The target is a DUF6985 domain-containing protein from Eubacteriales.

Target sequence: MKQDSIFGDLYFQVTWKGKYEYVLFQQACVVELSVEGNEDEEIAETQRQAFINFNESKGILTNQIENMIYDYYQSQCQEYRNMFEEQADIYAPIIHNKSEMEQLVKLQSIYLPLEEDRVVILLLDTKWDEEEGIGIKIVNEKVDFLGTQCEIL

Starting minibinder sequence: FEGLSEKEQAHVRQILLRKLTYFMENGKDLAIAASKEEFEFMRDYLLENGTEDQKKKVQIVVEYAQ

Structure prediction before any mutation:
């Protein structure tokens, strides 16, 4: 167990692991924070700054993230409904506003990869795609990309 | 992986270990690989070509599936 001034309590198991409180679609949660690295090395300054800067801009970035997820779902909804057929109203319901996303997605974890840029990754489970989920990559405090969890990582 | 510099190849191994770690820790080994064969390829590639630290991490990660 290690206490970090920026990340709080961390333990090492393949990556540094801690906890993070976040609000997405007005749903508060506590999820795993994972910081890529090695136990005998310091967490990189880029990773520290990525986390600090994300938190300082959290309101603006969260709103952008929510809009991107909502727009993505709306663009894909009919295709998923066709795949689910009679179960479409369960797994890919038709929705009309952003707040309805709260029942369709859940933040799984936040990940800080060791990269040259300041990168924050949010990994989410979705009701419409339990296997692949989605992820959001923020690069240098700009929301860069939405993809499957595998694609984002 | 031919045509990639050694730095690029090292980054590919880092990314593969990242994916393997996440999906094994979260019980998603079949989802990331689409099949058992893809999972076994990632594992074996890292065990053959990874750094000693990466190889140790792979061994820890595969124990989660047990």
């Amino acid at each position: 167990m290690k206490q970090d001034s920026i990340f709080g309590d961390l333990y090492f198991q393949v990556t540094w692991k801690g906890k993070y409180e976040y609000v997405l679609f007005q749903q508060a949660c506590v999820v795993e924070l994972s910081v890529e690295g090695n136990e005998d090395e310091e967490i990189a300054e880029t990773q520290r700054q990525a986390f600090i800067n994300f938190n300082e801009s959290k309101g603006i970035l969260t709103n952008q993230i929510e809009n991107m997820i909502y727009d993505y779902y709306q663009s894909q909804c009919q295709e998923y409904r066709n795949m689910f057929e009679e179960q479409a109203d369960i797994y890919a319901p038709i929705i009309h506003n952003k707040s309805e996303m709260e029942q369709l997605v859940k933040l799984q974890s936040i990940y800080l990869p060791l990269e040259e840029d300041r990168v924050v990754i949010l990994l989410l489970d979705t009701k419409w795609d339990e296997e692949e989920g989605i992820g959001i990559k923020i690069v240098n405090e700009k929301v860069d990309f939405l993809g499957t969890q595998c694609e984002i990582l | 992986f031919e045509g990639l510099s050694e730095k690029e190849q090292a980054h590919v191994r880092q990314i593969l270990l990242r994916k393997l770690t996440y999906f094994m820790e979260n019980g998603k080994d079949l989802a990331i690989a689409a099949s058992k064969e893809e999972f076994e390829f990632m594992r074996d590639y890292l065990l053959e070509n990874g750094t000693e630290d990466q190889k140790k991490k792979v061994q820890i990660v595969v124990e989660y599936a047990q």

All structures and binding effects described here are computed predictions, not experimental measurements.

Step 1 applies S5N to the starting design, which is the initial reference. Binder Ser5 lies in a loop and has no stable contact with the target. The variant is predicted to bind about as well as the reference. Asn5 is equally uninvolved, and the swap is not kept.

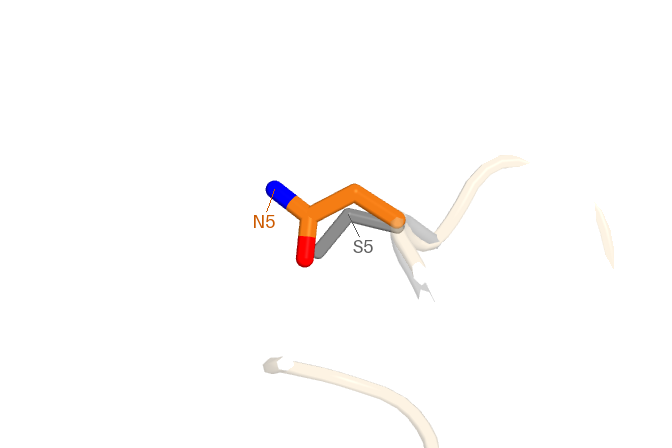
The S5N site, with the old side chain gray and the new one orange; target residues, blue in close-ups, are too distant to appear here. Only one of the repeated predictions is pictured each time, with dashes for its possible hydrogen bonds; the text goes by what most predictions agree on, which may be fewer bonds.

Step 2 combines F23Y+D53E. Binder Phe23, in helix 1, rests against target Gln149 and Cys150, while binder Asp53, in helix 3, grazes target Asn38. The pair is predicted to bind far worse and is dropped. The variant cannot be placed reliably on the target. The added hydroxyl may fit poorly where the phenyl ring sat, but the effects of the two swaps cannot be separated.

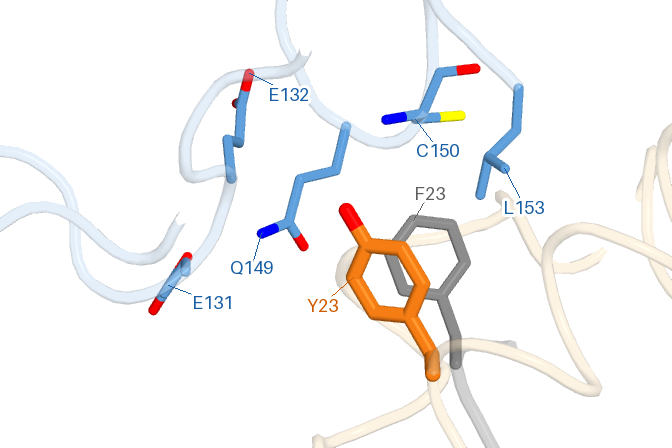
F23Y overlaid on the reference pose, with target Glu131, Glu132, Gln149, Cys150 and Leu153.

In step 3, K28R replaces a binder loop lysine that forms a salt bridge with target Asp125 and a hydrogen bond with Gln149. This design is predicted to bind worse, so Lys28 stays. Arg28 keeps the charge but finds no lasting partner, suggesting that the bulkier guanidinium group does not fit where the lysine amine does.

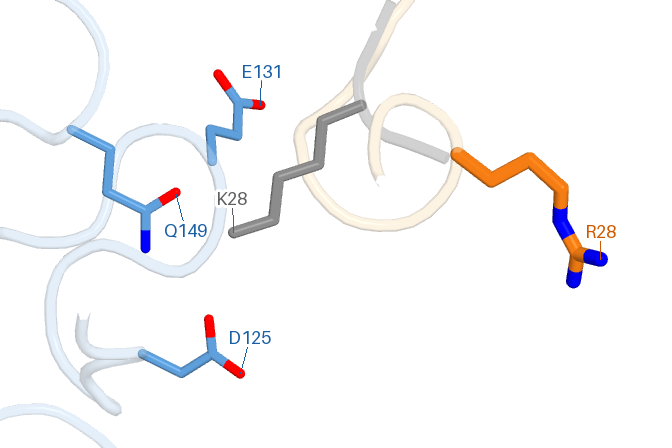
K28R beside target Asp125, Glu131 and Gln149.

Step 4 makes K19E in helix 1, where binder Lys19 hydrogen-bonds to the backbone of target Cys150 and lies against Leu153. The variant is predicted to bind far worse and is discarded. No dependable binding pose emerges. Glutamate cannot donate the hydrogen bond, and its charge is probably unwelcome on this acidic target.

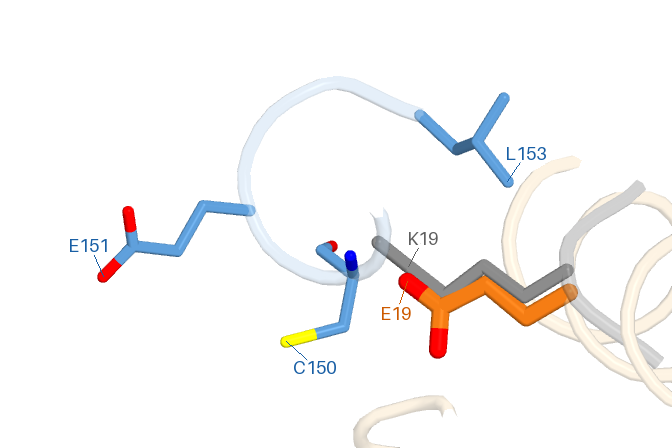
K19E near target Cys150, Glu151 and Leu153.

Step 5, K19M, replaces the same lysine next to target Cys150 and Leu153. It is predicted to bind worse, and Lys19 is retained. Met19 only brushes Leu153 and lacks the backbone hydrogen bond; among other shifts, binder His11 loses target Glu115. The two swaps together suggest that the lysine amine matters, with a neutral replacement costing less than an acidic one.

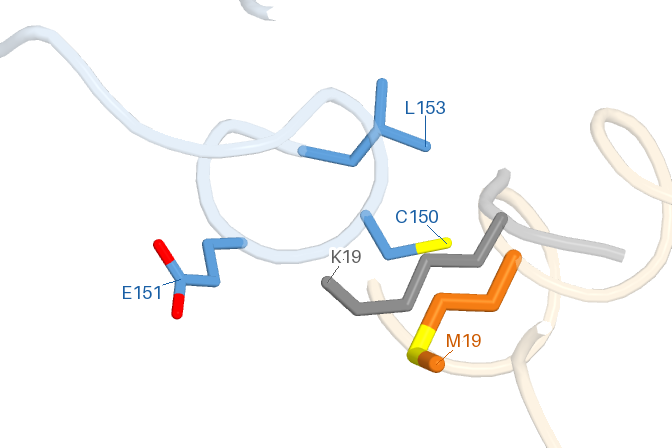
K19M near target Cys150, Glu151 and Leu153.

Step 6 introduces R18K+T21V in helix 1. Binder Arg18 forms salt bridges with target Glu36 and Glu115, lies against Tyr111 and Leu153, and hydrogen-bonds to the Leu153 backbone. Binder Thr21 contacts target Val14. Predicted to bind far worse, the pair is rejected. Its pose is too uncertain to assign contacts. Lysine probably cannot reproduce the branched bonding network of arginine, although T21V may also contribute.

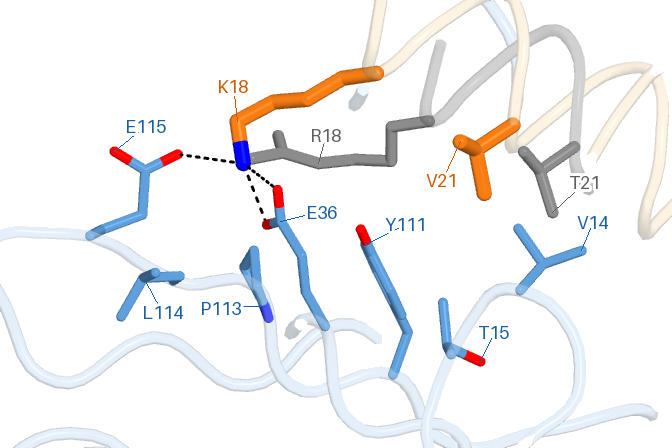
R18K+T21V with target residues including Val14, Glu36, Tyr111 and Glu115.

In step 7, K7E reverses the charge of binder Lys7, a helix 1 residue salt-bridged to target Glu116. Predicted binding is essentially unchanged, and the reference stands. Glu7 now sits near the like-charged Glu116, so this ion pair appears to count for little, perhaps because water screens it.

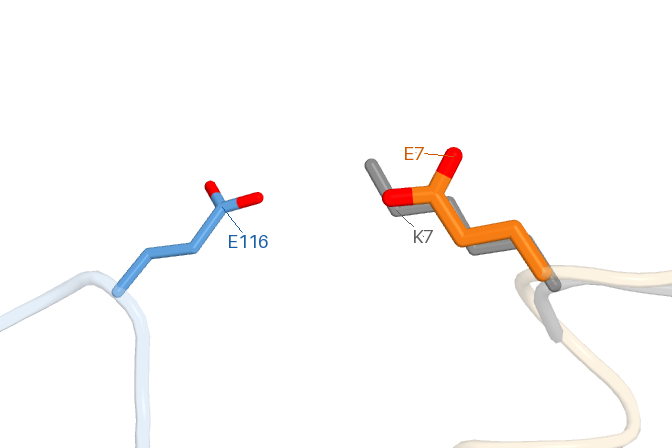
K7E next to target Glu116.

Step 8 tests F23N, replacing the binder ring that rests on target Gln149 and Cys150. The result is predicted to bind worse and is set aside. Asn23 holds no stable contact, and binder Val61 and Tyr64 lose theirs with target Val14 and Gln13. A small polar amide likely cannot supply the packing surface of a phenyl ring.

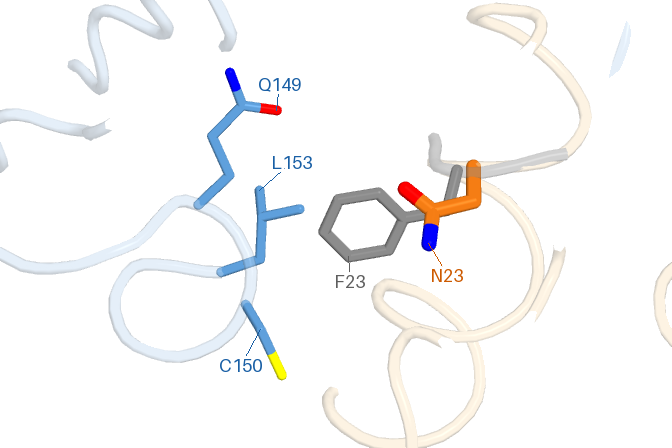
F23N with target Gln149, Cys150 and Leu153.

Step 9 is E25N. Binder Glu25, in helix 1, forms a salt bridge with target Lys17 but also lies near the like charge of target Glu32. The variant is predicted to bind worse, so Glu25 remains. Asn25 hydrogen-bonds to Lys17, while binder Arg18 and Lys19 lose contact with target Leu153. The salt bridge seems to be worth more than relief from the nearby repulsion.

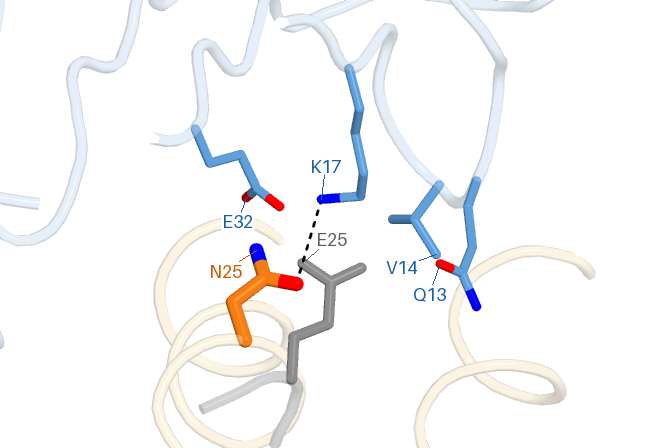
E25N among target Gln13, Val14, Lys17 and Glu32.

Step 10 combines D29N+V61S. Binder Asp29 is a loop residue with no regular target partner, and binder Val61, in helix 3, sits against target Val14. This design is predicted to bind better and becomes the reference. Asn29 remains unengaged, and Ser61 only skims Val14. Binder Lys28 trades its hydrogen bond with target Gln149 for one with the Glu130 backbone, and binder Ile32 meets target Cys150. Removing a negative charge may help this loop settle against an acidic surface, but the step does not isolate either swap.

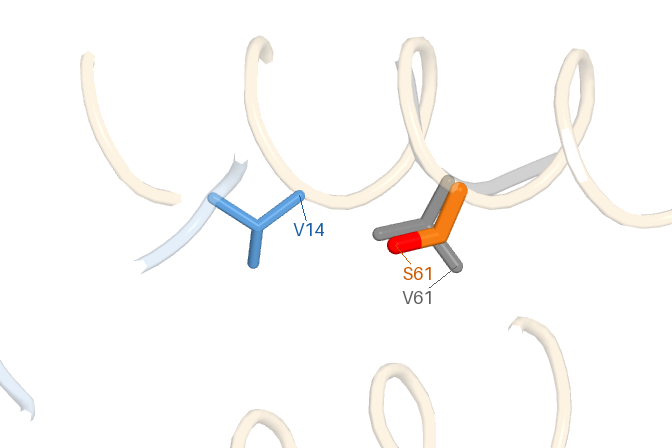
V61S beside target Val14.

In step 11, I60L alters a binder helix 3 residue that also lies against target Val14. The variant is predicted to bind worse than the new reference and is not kept. Leu60 has no persistent contact, binder Tyr22 loses target Gln149, and binder Lys28 loses the target Glu130 backbone. Since the two side chains are isomers, the branching of isoleucine probably suits the fit against Val14.

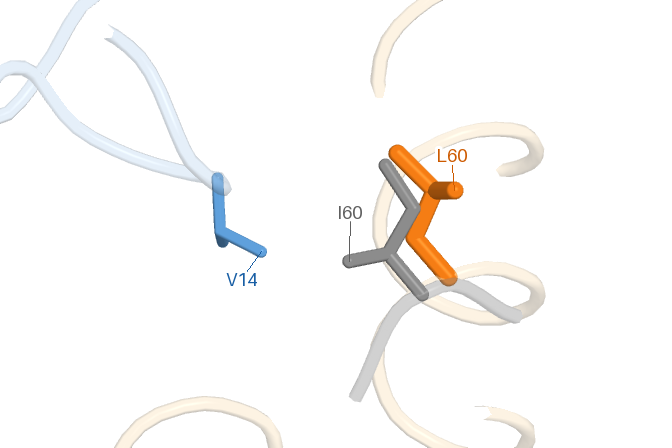
I60L beside target Val14.

Step 12 makes R13A at a binder helix 1 position that does not engage the target. The design is predicted to bind better and becomes the reference, with D29N+V61S carried along. Ala13 makes no contact either. Binder Arg18 gains packing with target Glu36 and Pro113, and binder Lys19 with target Cys150, while binder Gln14 loses its packing with Glu36 and binder Tyr22 loses target Gln149. Alanine may subtly change how the helix sits, but the contacts do not clearly explain the gain.

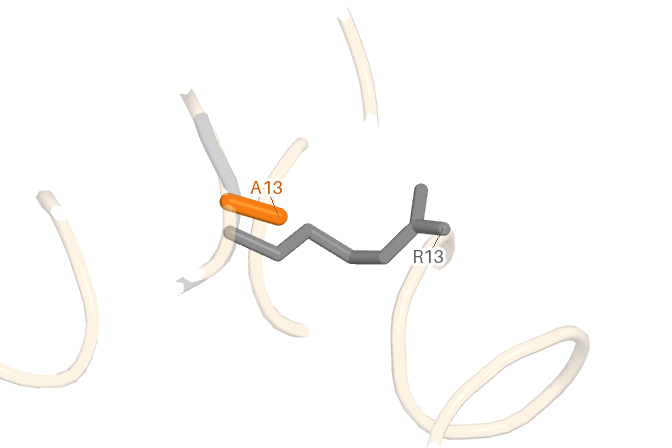
The R13A site, with no target residue near enough to draw.

Step 13 applies E2D+E63D to a binder loop and helix 3, where neither glutamate has a stable target partner. The variant is predicted to bind much like the reference and is not adopted. Both aspartates keep the charge and stay out of the interface, which probably explains the neutral result.

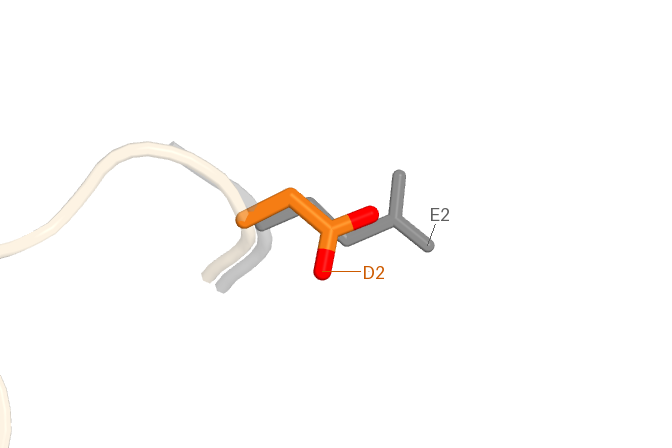
The E2D site, with no target residue in drawing range.

Step 14 tests D44K+E52D. Binder Asp44, in helix 2, and Glu52, in helix 3, make no sustained contact with the target. Predicted binding hardly moves, leaving the reference in place. The new residues are also unengaged, so added positive charge does not appear to help wherever it is put.

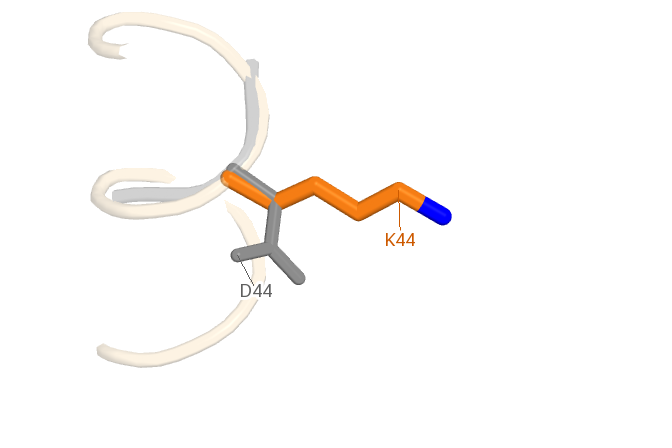
The D44K site, with no target residue close enough to show.

Step 15, R43K+S61V, changes binder Arg43 in helix 2 and restores valine at position 61. Neither position holds a steady target contact in the reference. The pair is predicted to bind about equally well and is not kept. Neither new residue engages the target. Binder Lys57 gains a hydrogen bond to target Asn38, while binder Lys7 and His11 lose target Glu116 and Glu115. This hints that Ser61 is dispensable, though the accompanying swap prevents a firm conclusion.

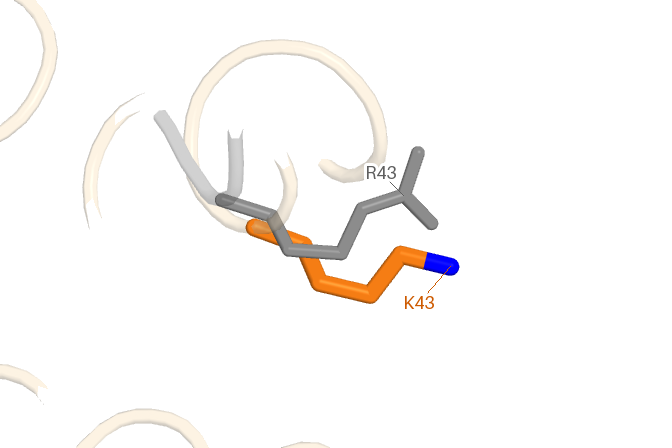
The R43K site, with no target residue near enough to appear.

Step 16 combines S5N+R43K, at binder loop and helix 2 positions that both lack lasting target contacts. The variant is predicted to bind neither better nor worse, and the reference is unchanged. Asn5 and Lys43 also lack partners, consistent with the earlier neutral results involving these swaps.

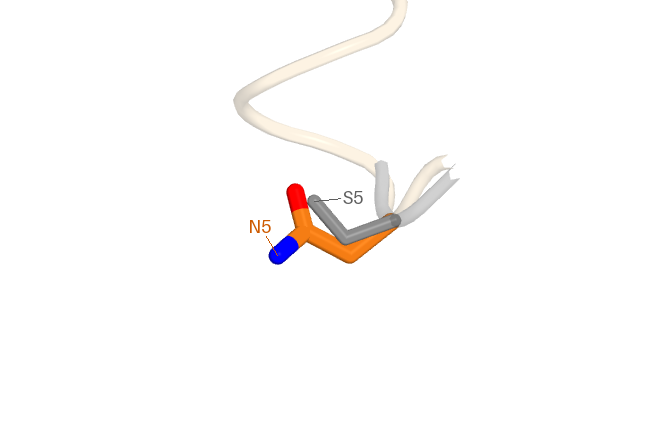
The S5N site, with no target residue within drawing distance.

The best design overall is the reference from step 12, carrying R13A+D29N+V61S. It is predicted to bind far better than the starting design, and its interface is modelled with confidence.

Final sequence: FEGLSEKEQAHVAQILLRKLTYFMENGKNLAIAASKEEFEFMRDYLLENGTEDQKKKVQISVEYAQ

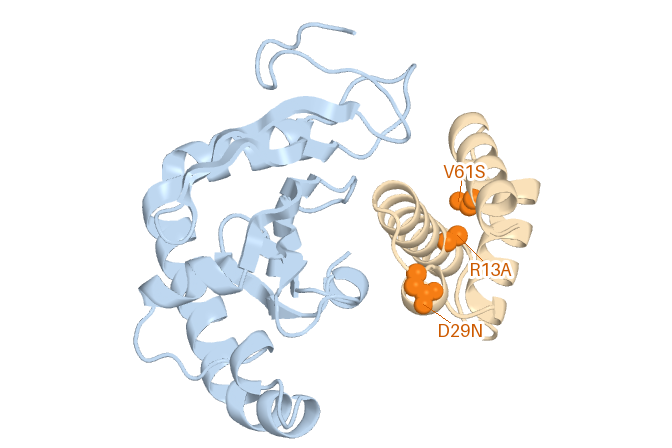
The final complex, with the target pale blue, the binder pale orange and the side chains changed by R13A+D29N+V61S as orange spheres.

The predictions favor a binder whose helix 1 and following loop present well-placed positive charges to this acidic target. Binder Arg18 bridges target Glu36 and Glu115, binder Lys19 donates a hydrogen bond to the target Cys150 backbone, and binder Lys28 pairs with target Asp125. Binder position 25 instead favors an acid, opposite target Lys17. Packing comes from binder Phe23 against target Cys150 and from binder Tyr22 against target Tyr111, Leu123 and Leu153, while binder Thr21 and Lys57 contact target Val14. Tyr22 and Lys57 are never swapped, so their roles rest on the modelled contacts alone. Isoleucine is preferred to leucine at binder position 60, although its contact with Val14 does not persist in the final model.

The swaps to avoid are those that remove or reverse the charge at binder position 19, neutralize position 25 or put a small polar residue at 23. Even conservative changes at the interface are predicted to weaken binding, as with K28R, I60L, R18K+T21V and F23Y+D53E. Binder positions 2, 5, 7, 43, 44, 52 and 63 tolerate the swaps tried. The predicted gains come with Ala13 and with Asn29 and Ser61 together, which favors preserving the main contact residues while varying those around them.